A helical protein surface that mixes exposed hydrophobic side chains with charged ones poses a chemical problem: a binder has to cover the greasy parts while leaving each charge with water or a suitable partner. Here that surface belongs to a TFIIS central domain-containing protein from Amniota, possibly a single domain of it, and the binder is a 78-residue helical miniprotein. All structures and outcomes are computed predictions, not laboratory measurements.

Target sequence: MRRHLDPEVACLAKEVRTEWKTFFEKHLDRPSIEVRSDPKTESFRKNAQKLLSEALELKMDHLLVENIERETFHLCSRLINGPYRRTVRALVFTLKHRAEIREQVKSGALPVGTFVQTHKK

Starting binder: GADEEAMNIFIDIMMELALEAVRKGKKITDKMIDKYGKKLDAAAKSDRARKLHRRLFKIFLKHRDYLLAHFKAVLDRN

Computed backbone of the complex, before any changes:
């Protein structure tokens, strides 16, 4: 049996469950910015996420990895262009070779927006 | 079906997370994110469910201020 809740708590759980289920069902139906990209763009973005994840020692689908790549993509006008590729390389290089910066990014001490902006090429 | 069961499990675990945040009077911390991410992975009954939980958790975290505010509003009414 999953949970034994008193009637008042069970009523609260039902109200929250109903609203949250509707919310998540609606958001699952929305294409993400990554889903809206053409297949070639998505392939380049996944490769960038792979490189970032390896440098951070995190899984590719980790929120931090996705946020860094998303910020880079948006900063580069949502295009897989020279600046995007150069910026990704710079970010990966710094994360691999500057352990203090890597830890600051992982802890949140260095915000993702700041980190990406200072490495824009 | 299986996706519905995975959704129900996900929502139950997120309500636990929200209750912890409210009771501690704190924002959702990185420690809580790690704890509940692991709970979601452990509760997933299949690779499909695990992938769905991870996708849903990203949505939860993106909208956590809205979802917590709703949760608190429901608690405050009762």
């Amino acid at each position: 049996m999953r949970r034994h809740l008193d009637p008042e708590v069970a009523c609260l759980a039902k109200e929250v469950r109903t609203e949250w289920k509707t919310f998540f069902e609606k958001h699952l139906d929305r294409p993400s910015i990554e889903v809206r990209s053409d297949p070639k763009t998505e392939s380049f973005r996944k490769n960038a996420q792979k490189l970032l994840s390896e440098a951070l020692e995190l899984k590719m689908d980790h929120l931090l990895v996705e946020n860094i790549e998303r910020e880079t993509f948006h900063l580069c006008s949502r295009l897989i262009n020279g600046p995007y590729r150069r910026t990704v390389r710079a970010l990966v290089f710094t994360l691999k070779h500057r352990a203090e910066i890597r830890e600051q990014v992982k802890s949140g001490a260095l915000p993702v927006g700041t980190f990406v902006q200072t490495h824009k090429k | 079906g299986a996706d519905e069961e995975a959704m129900n499990i996900f929502i139950d675990i997120m309500m636990e997370l929200a209750l912890e945040a409210v009771r501690k009077g704190k924002k959702i911390t990185d420690k809580m994110i790690d704890k509940y991410g692991k709970k979601l992975d452990a509760a997933a009954k299949s690779d499909r469910a695990r992938k769905l939980h991870r996708r849903l958790f990203k949505i939860f975290l993106k909208h956590r201020d809205y979802l917590l505010a709703h949760f608190k509003a429901v608690l405050d009414r009762n």

Each candidate is made from, and compared with, the incumbent, meaning the best design so far. Mutations carry forward only when their candidate becomes the incumbent. Target residues are identified as such, and all others belong to the binder.

## Candidate 1

N8 grazes target R17 and K21, A21 has no lasting contact, and L52 rests on target L28. What does N8D+A21V+L52R do?

Result: The set is predicted to be tolerated, and the starting design stays. D8 forms salt bridges with target R17 and K21, V21 remains unengaged, and R52 only brushes target L28. The new charge pairs may offset the lost packing.

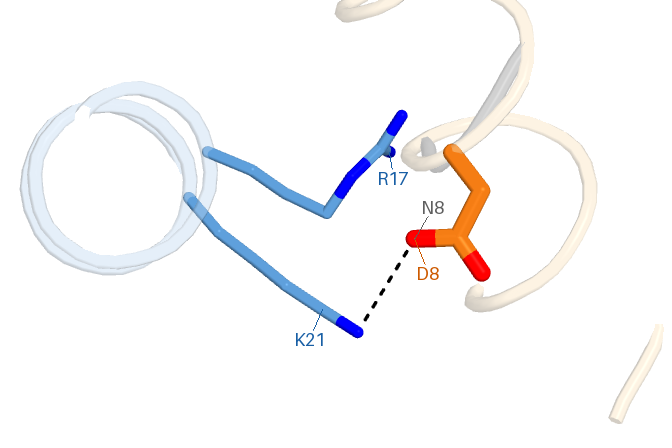
N8D beside target R17 and K21, with the old binder laid onto the new pose, the old side chain gray, the new one orange and target residues blue. Throughout, dashed lines are the polar contacts of just the one model drawn; the discussion ignores those that don't recur across predictions.

## Candidate 2

E4 pairs with target K21 but lies near the like-charged target E25, while D12 and E16 form salt bridges with target R17 and R3, respectively. How does E4D+D12L+E16M fare?

Result: It ranks about level with the incumbent. D4 keeps the same neighbors, while L12 and M16 lose contact. The two lost salt bridges may be worth little because water competes for exposed charges.

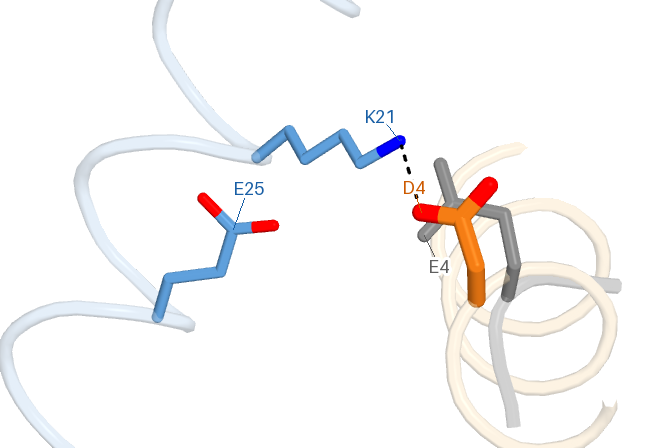
E4D with target K21 and E25.

## Candidate 3

L52 and R55 lie against target L28, with R55 hydrogen bonding to its backbone. H70 contacts target V16 and E19 and hydrogen bonds to target W20. What follows from L52K+R55K+H70F?

Result: Predicted binding is essentially unchanged. Both hydrogen bonds disappear, and F70 lies against target E15, V16 and E19. The binder shifts, bringing A69 onto target S107 and A73 onto target A109, which may compensate.

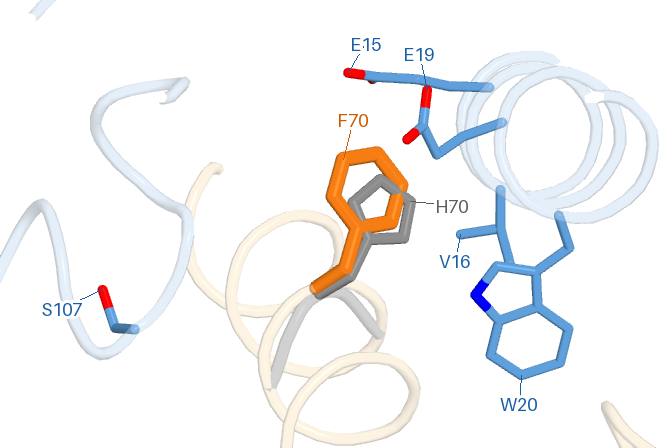
H70F with target E15, V16, E19, W20 and S107, the old binder laid onto the new pose.

## Candidate 4

D12 pairs with target R17, L52 touches target L28, and L61 has no steady partner. What is the effect of D12V+L52V+L61Y?

Result: The modelled interaction is about as strong as before. V12 only skims target R17 and V52 loses contact, while Y61 reaches target L63, L64 and N67 in a shifted pose. Gains and losses plausibly cancel.

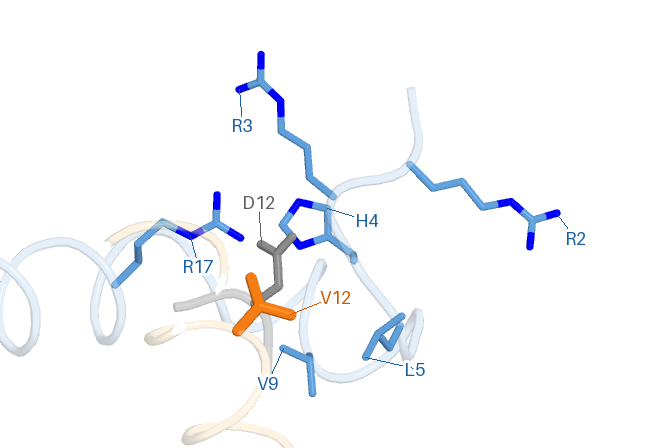
D12V with target R2, R3, H4, L5, V9 and R17.

## Candidate 5

I11 lies against target R17 and K21, A69 has no lasting contact, and V74 sits on target L12, E15 and V16. How does I11W+A69G+V74A compare?

Result: It is predicted to boost binding greatly and becomes the incumbent, with all three mutations carried forward. W11 spans target R17, W20, K21, F24 and L28. G69 grazes target S107 and G108, and A74 only brushes the valine's former partners. The pose shifts, and E4 loses its salt bridge to target K21.

The broad indole ring probably covers more hydrophobic surface, while the smaller residues may let helix 3 settle differently. No single mutation can be given the credit.

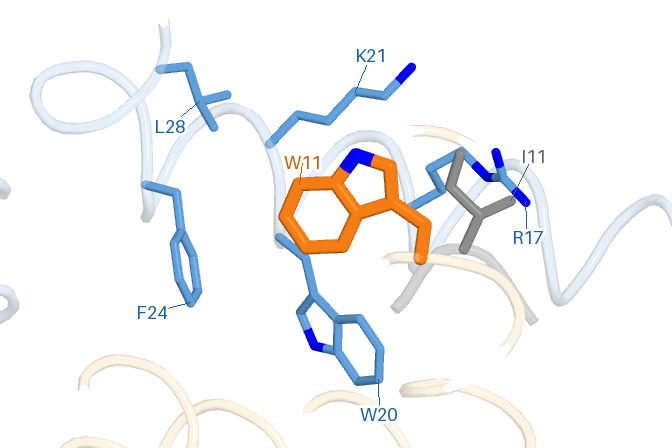
I11W with target R17, W20, K21, F24 and L28.

## Candidate 6

N8 now hydrogen bonds to target R17. What does N8D do by itself?

Result: It is predicted to be tolerated, with no clear gain, and is not kept. D8 forms a salt bridge with target R17, and R48 forms one with target D29. Trading an exposed hydrogen bond for a charge pair seems to add little.

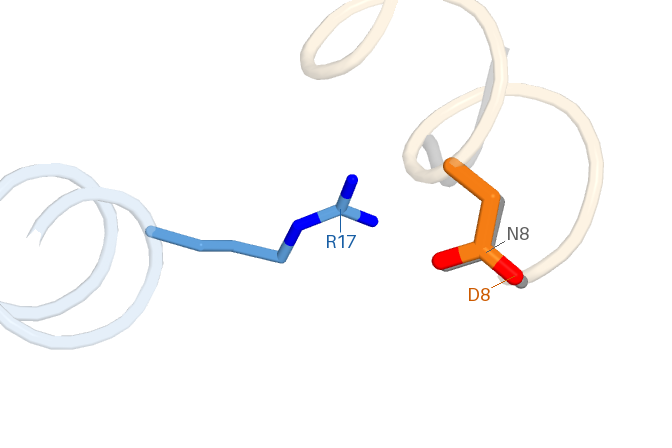
N8D with target R17.

## Candidate 7

K62 has no steady partner, G69 lightly touches target S107 and G108, and L75 rests on target L12. What happens with K62H+G69T+L75W?

Result: The candidate ranks far worse, and its position on the target cannot be reliably predicted. Added bulk at position 69 or 75 may crowd the interface, but there are no dependable contacts to confirm this.

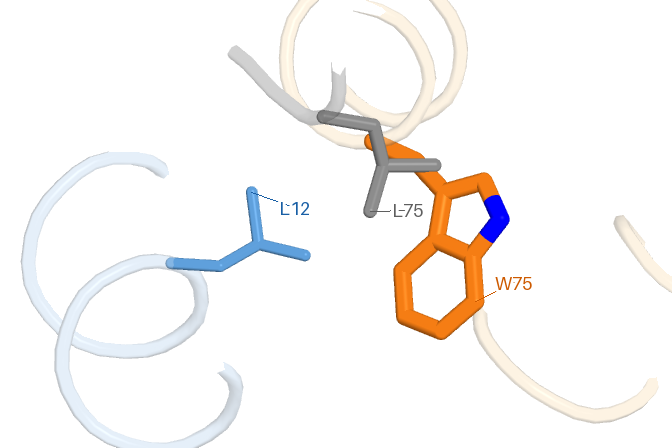
L75W with target L12.

## Candidate 8

L56 contacts target F24 and L28. How does the complex respond to L56F?

Result: Its predicted stability hardly changes, so leucine stays. F56 keeps both partners and adds target H27, while R55 loses its hydrogen bond to that residue's backbone. The ring appears to fit, exchanging one interaction for another.

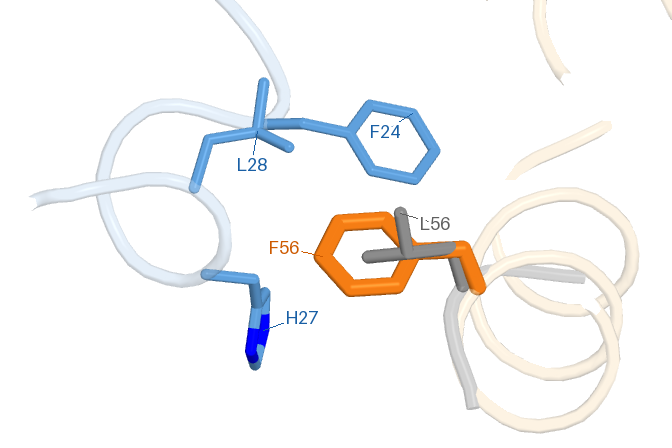
L56F with target F24, H27 and L28.

## Candidate 9

A74 is just within reach of target L12, E15 and V16. What does A74E do?

Result: This mutation is predicted to destabilize the complex severely, leaving no reliable binding pose. Glutamate would put a longer, negative side chain beside target E15 and two hydrophobic residues, so repulsion, crowding and the cost of shedding water are all plausible causes.

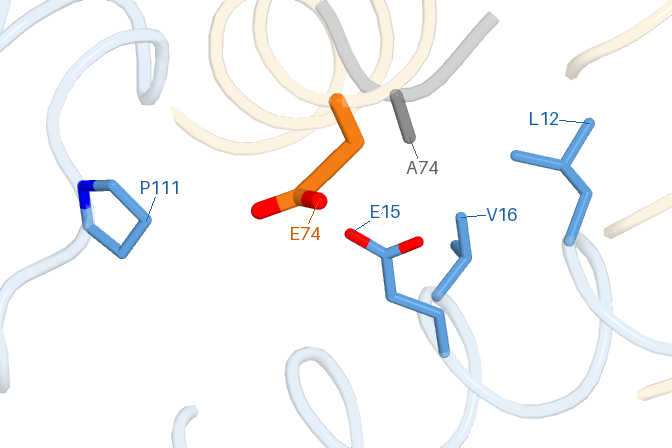
A74E with target L12, E15, V16 and P111, the variant laid onto the earlier design's pose.

## Candidate 10

In the incumbent, L52 makes no lasting contact with the target. How does L52R fare?

Result: It is predicted to be advantageous and is carried forward in a new incumbent. R52 lies against target D29 and forms a salt bridge with it, the likely source of the gain. The same mutation made no such bridge in candidate 1, which suggests that its value depends on the pose or the accompanying mutations.

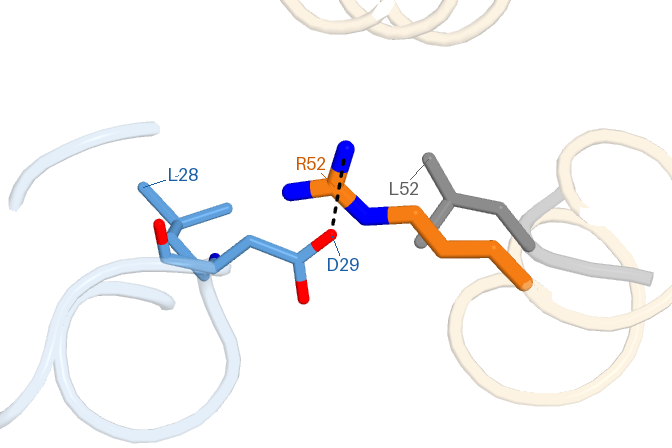
L52R with target L28 and D29.

## Candidate 11

D76 has no steady partner on the target. What comes of lengthening it with D76E?

Result: The ranking barely moves, and the incumbent stays. E76 is also unengaged, presumably presenting the same charge to water.

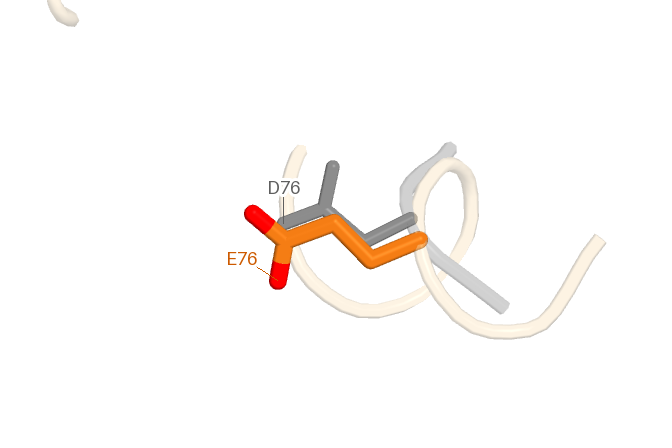
D76E, with no target residue close enough to draw.

## Candidate 12

M15 lies against target A13, V16 and W20. H63 contacts target F23, H62 and L63, hydrogen bonding to the backbone of the last, and N78 grazes target L12. What follows from M15W+H63I+N78W?

Result: The set is predicted to be highly damaging, and no trustworthy pose emerges. Tryptophan may be too bulky at position 15, and an isoleucine side chain cannot hydrogen bond, but the three effects cannot be separated.

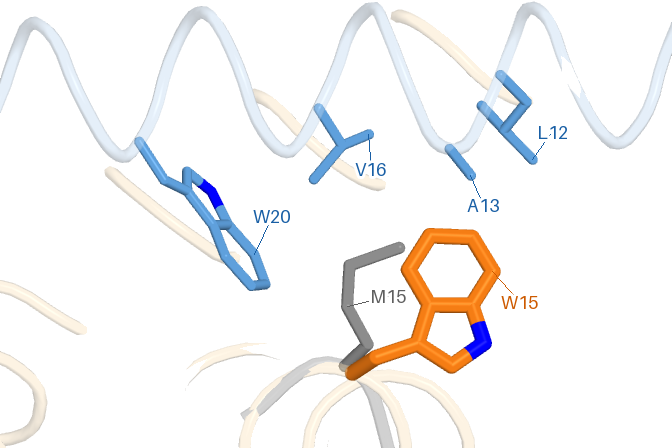
M15W with target L12, A13, V16 and W20, the variant laid onto the earlier design's pose.

## Candidate 13

R48 has no persistent target contact in the incumbent. What is the effect of R48K?

Result: The swap is predicted to be neutral and is not kept. K48 retains the positive charge and likewise finds no partner, so the interface probably feels little difference.

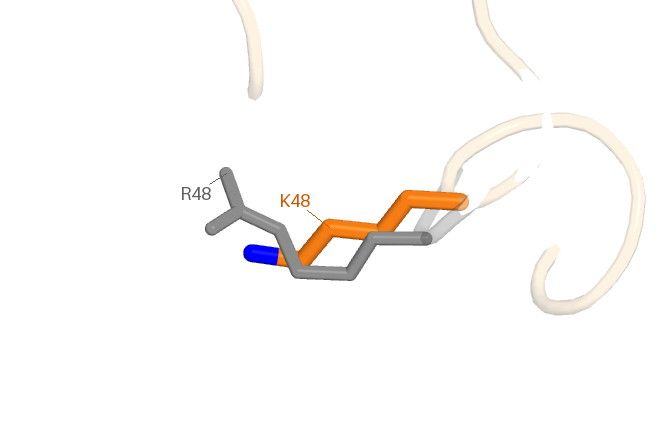
R48K, with no target residue close enough to draw.

## Candidate 14

M14 touches target W20, F60 lies against target W20 and F24, and A74 skims target L12, E15 and V16. How does M14V+F60H+A74T compare?

Result: The modelled interaction gets much weaker. V14 scarcely reaches target W20, H60 keeps both aromatic partners, and T74 presses on target L12 and V16. Y66 loses its hydrogen bonds to target E19 and V112. Poorer hydrophobic cover of target W20 and a branched residue at position 74 could each contribute.

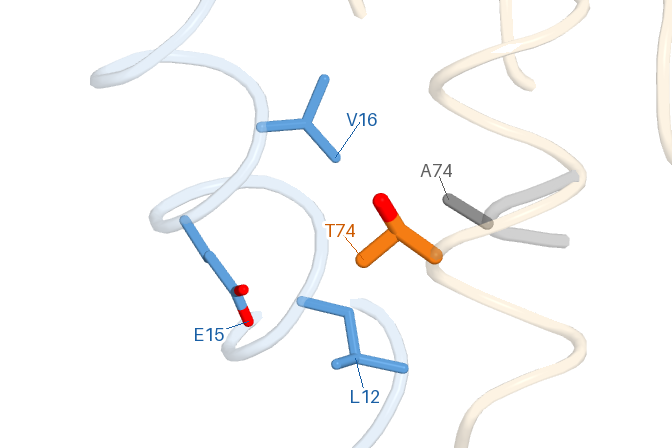
A74T with target L12, E15 and V16.

## Candidate 15

W11 covers target R17, W20, K21 and F24; I59 touches target F24 and H27; and H70 meets target V16, E19, G108 and P111. What does W11I+I59L+H70E do?

Result: It is predicted to diminish binding sharply. I11 keeps the same partners with a smaller side chain, and L59 adds target F23. E70 hydrogen bonds to target W20 and S107 but sits near the negative target E19, and Y66 loses both its hydrogen bonds. Charge repulsion and reduced burial at position 11 are likely contributors, though neither is isolated.

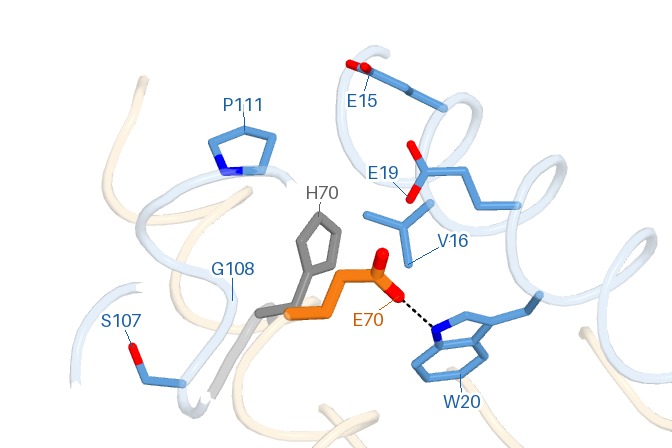
H70E with target E15, V16, E19, W20, S107, G108 and P111.

## Candidate 16

G25 lies in a binder loop and has no steady target contact. What happens with G25K?

Result: The candidate ranks far worse. K25 has no lasting contact either, so the contacts do not explain the loss. Glycine can adopt backbone angles that other residues resist, and the loop may need that freedom.

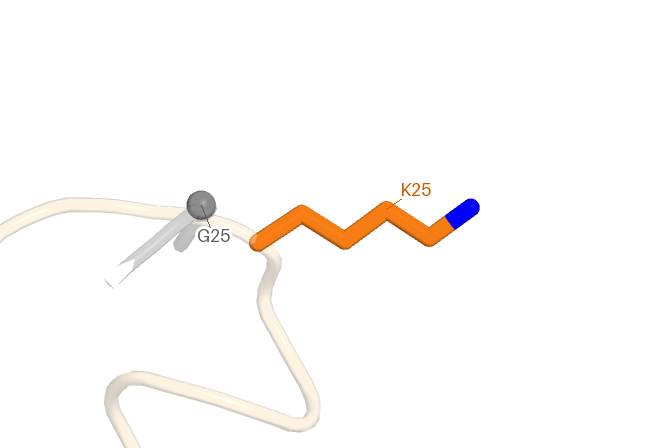
G25K, the old binder laid onto the new pose, with no target residue close enough to draw.

## Candidate 17

Y66 contacts target F23, L64, G108 and V112, and hydrogen bonds to target E19 and the backbone of target V112. How does Y66V fare?

Result: A large destabilization of the complex is predicted, and the binder can no longer be placed with confidence. Valine lacks both the ring and the hydroxyl, so it probably gives up packing and hydrogen bonding together.

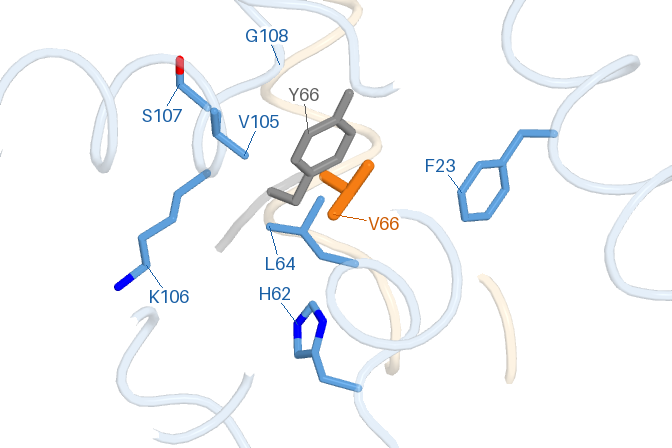
Y66V with target F23, H62, L64, V105, K106, S107 and G108.

## Candidate 18

M15 rests on target A13, V16 and W20. What comes of M15L?

Result: Leucine is predicted to be tolerated but does not displace the incumbent. L15 meets the same residues, suggesting that an aliphatic side chain of similar size serves equally well.

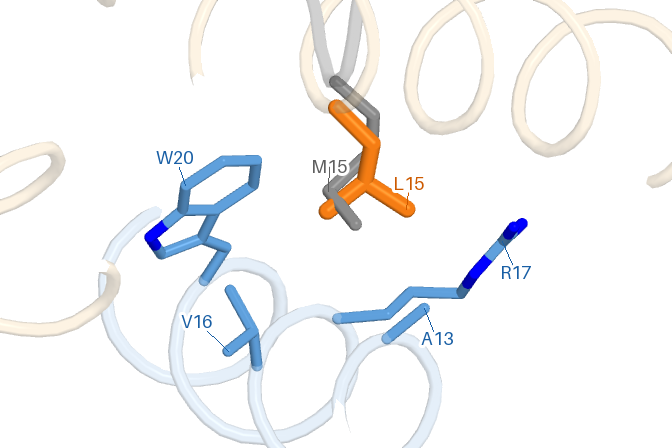
M15L with target A13, V16, R17 and W20.

## Candidate 19

R52 pairs with target D29, A74 brushes target L12, E15 and V16, and N78 grazes target L12. What is the effect of R52Y+A74Y+N78V?

Result: The combination is predicted to be very damaging and yields no dependable pose. Y52 cannot form a salt bridge, and Y74 may be too large for its space, although the share of each mutation is unknown.

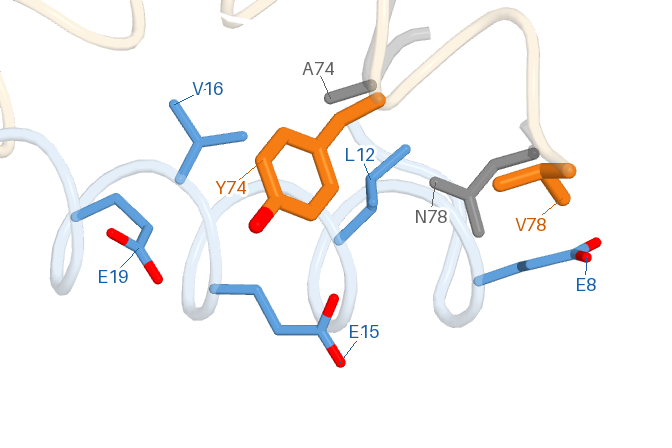
A74Y+N78V with target E8, L12, E15, V16 and E19.

## The final design

Candidate 10 is the best overall. It carries I11W+L52R+A69G+V74A, ranks far better than the starting design, and has a confidently predicted interface.

Final sequence: GADEEAMNIFWDIMMELALEAVRKGKKITDKMIDKYGKKLDAAAKSDRARKRHRRLFKIFLKHRDYLLGHFKAALDRN

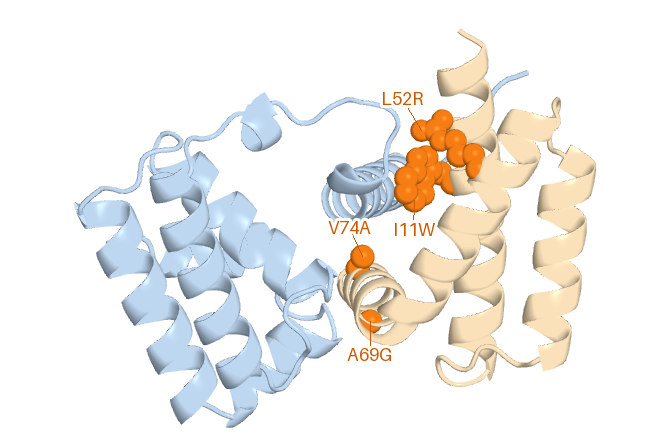
The whole final complex, with the target pale blue, the binder pale orange and the side chains that differ from the start as orange spheres.

## What this target wants

The predictions favor broad hydrophobic cover of target V16, W20, F23 and F24. Binder helix 1 supplies W11, M14, M15 and A18, and helix 3 supplies L56, I59, F60, L67 and F71. A large aromatic residue appears to suit position 11, though it is never tested alone. Position 15 accepts methionine or leucine, and position 56 leucine or phenylalanine.

Around this core, the predictions favor rings that combine packing with polar groups. Y66 has the clearest support, with H63 and H70 alongside it, although phenylalanine at position 70 is tolerated in one combination. Arginine at position 52 helps when it can reach target D29, whereas adding or removing salt bridges from positions 8, 12 and 16 makes little apparent difference.

The predictions also favor small residues in a few places: alanine at position 74, glycine at loop position 25 and, less certainly, glycine at position 69. Changes to avoid include glutamate at position 74, lysine at position 25 and trimming Y66 to valine. Evidence from combined mutations also argues against an acid beside target E19, bulky rings at positions 15, 74 or 75, and smaller or more polar side chains over target W20.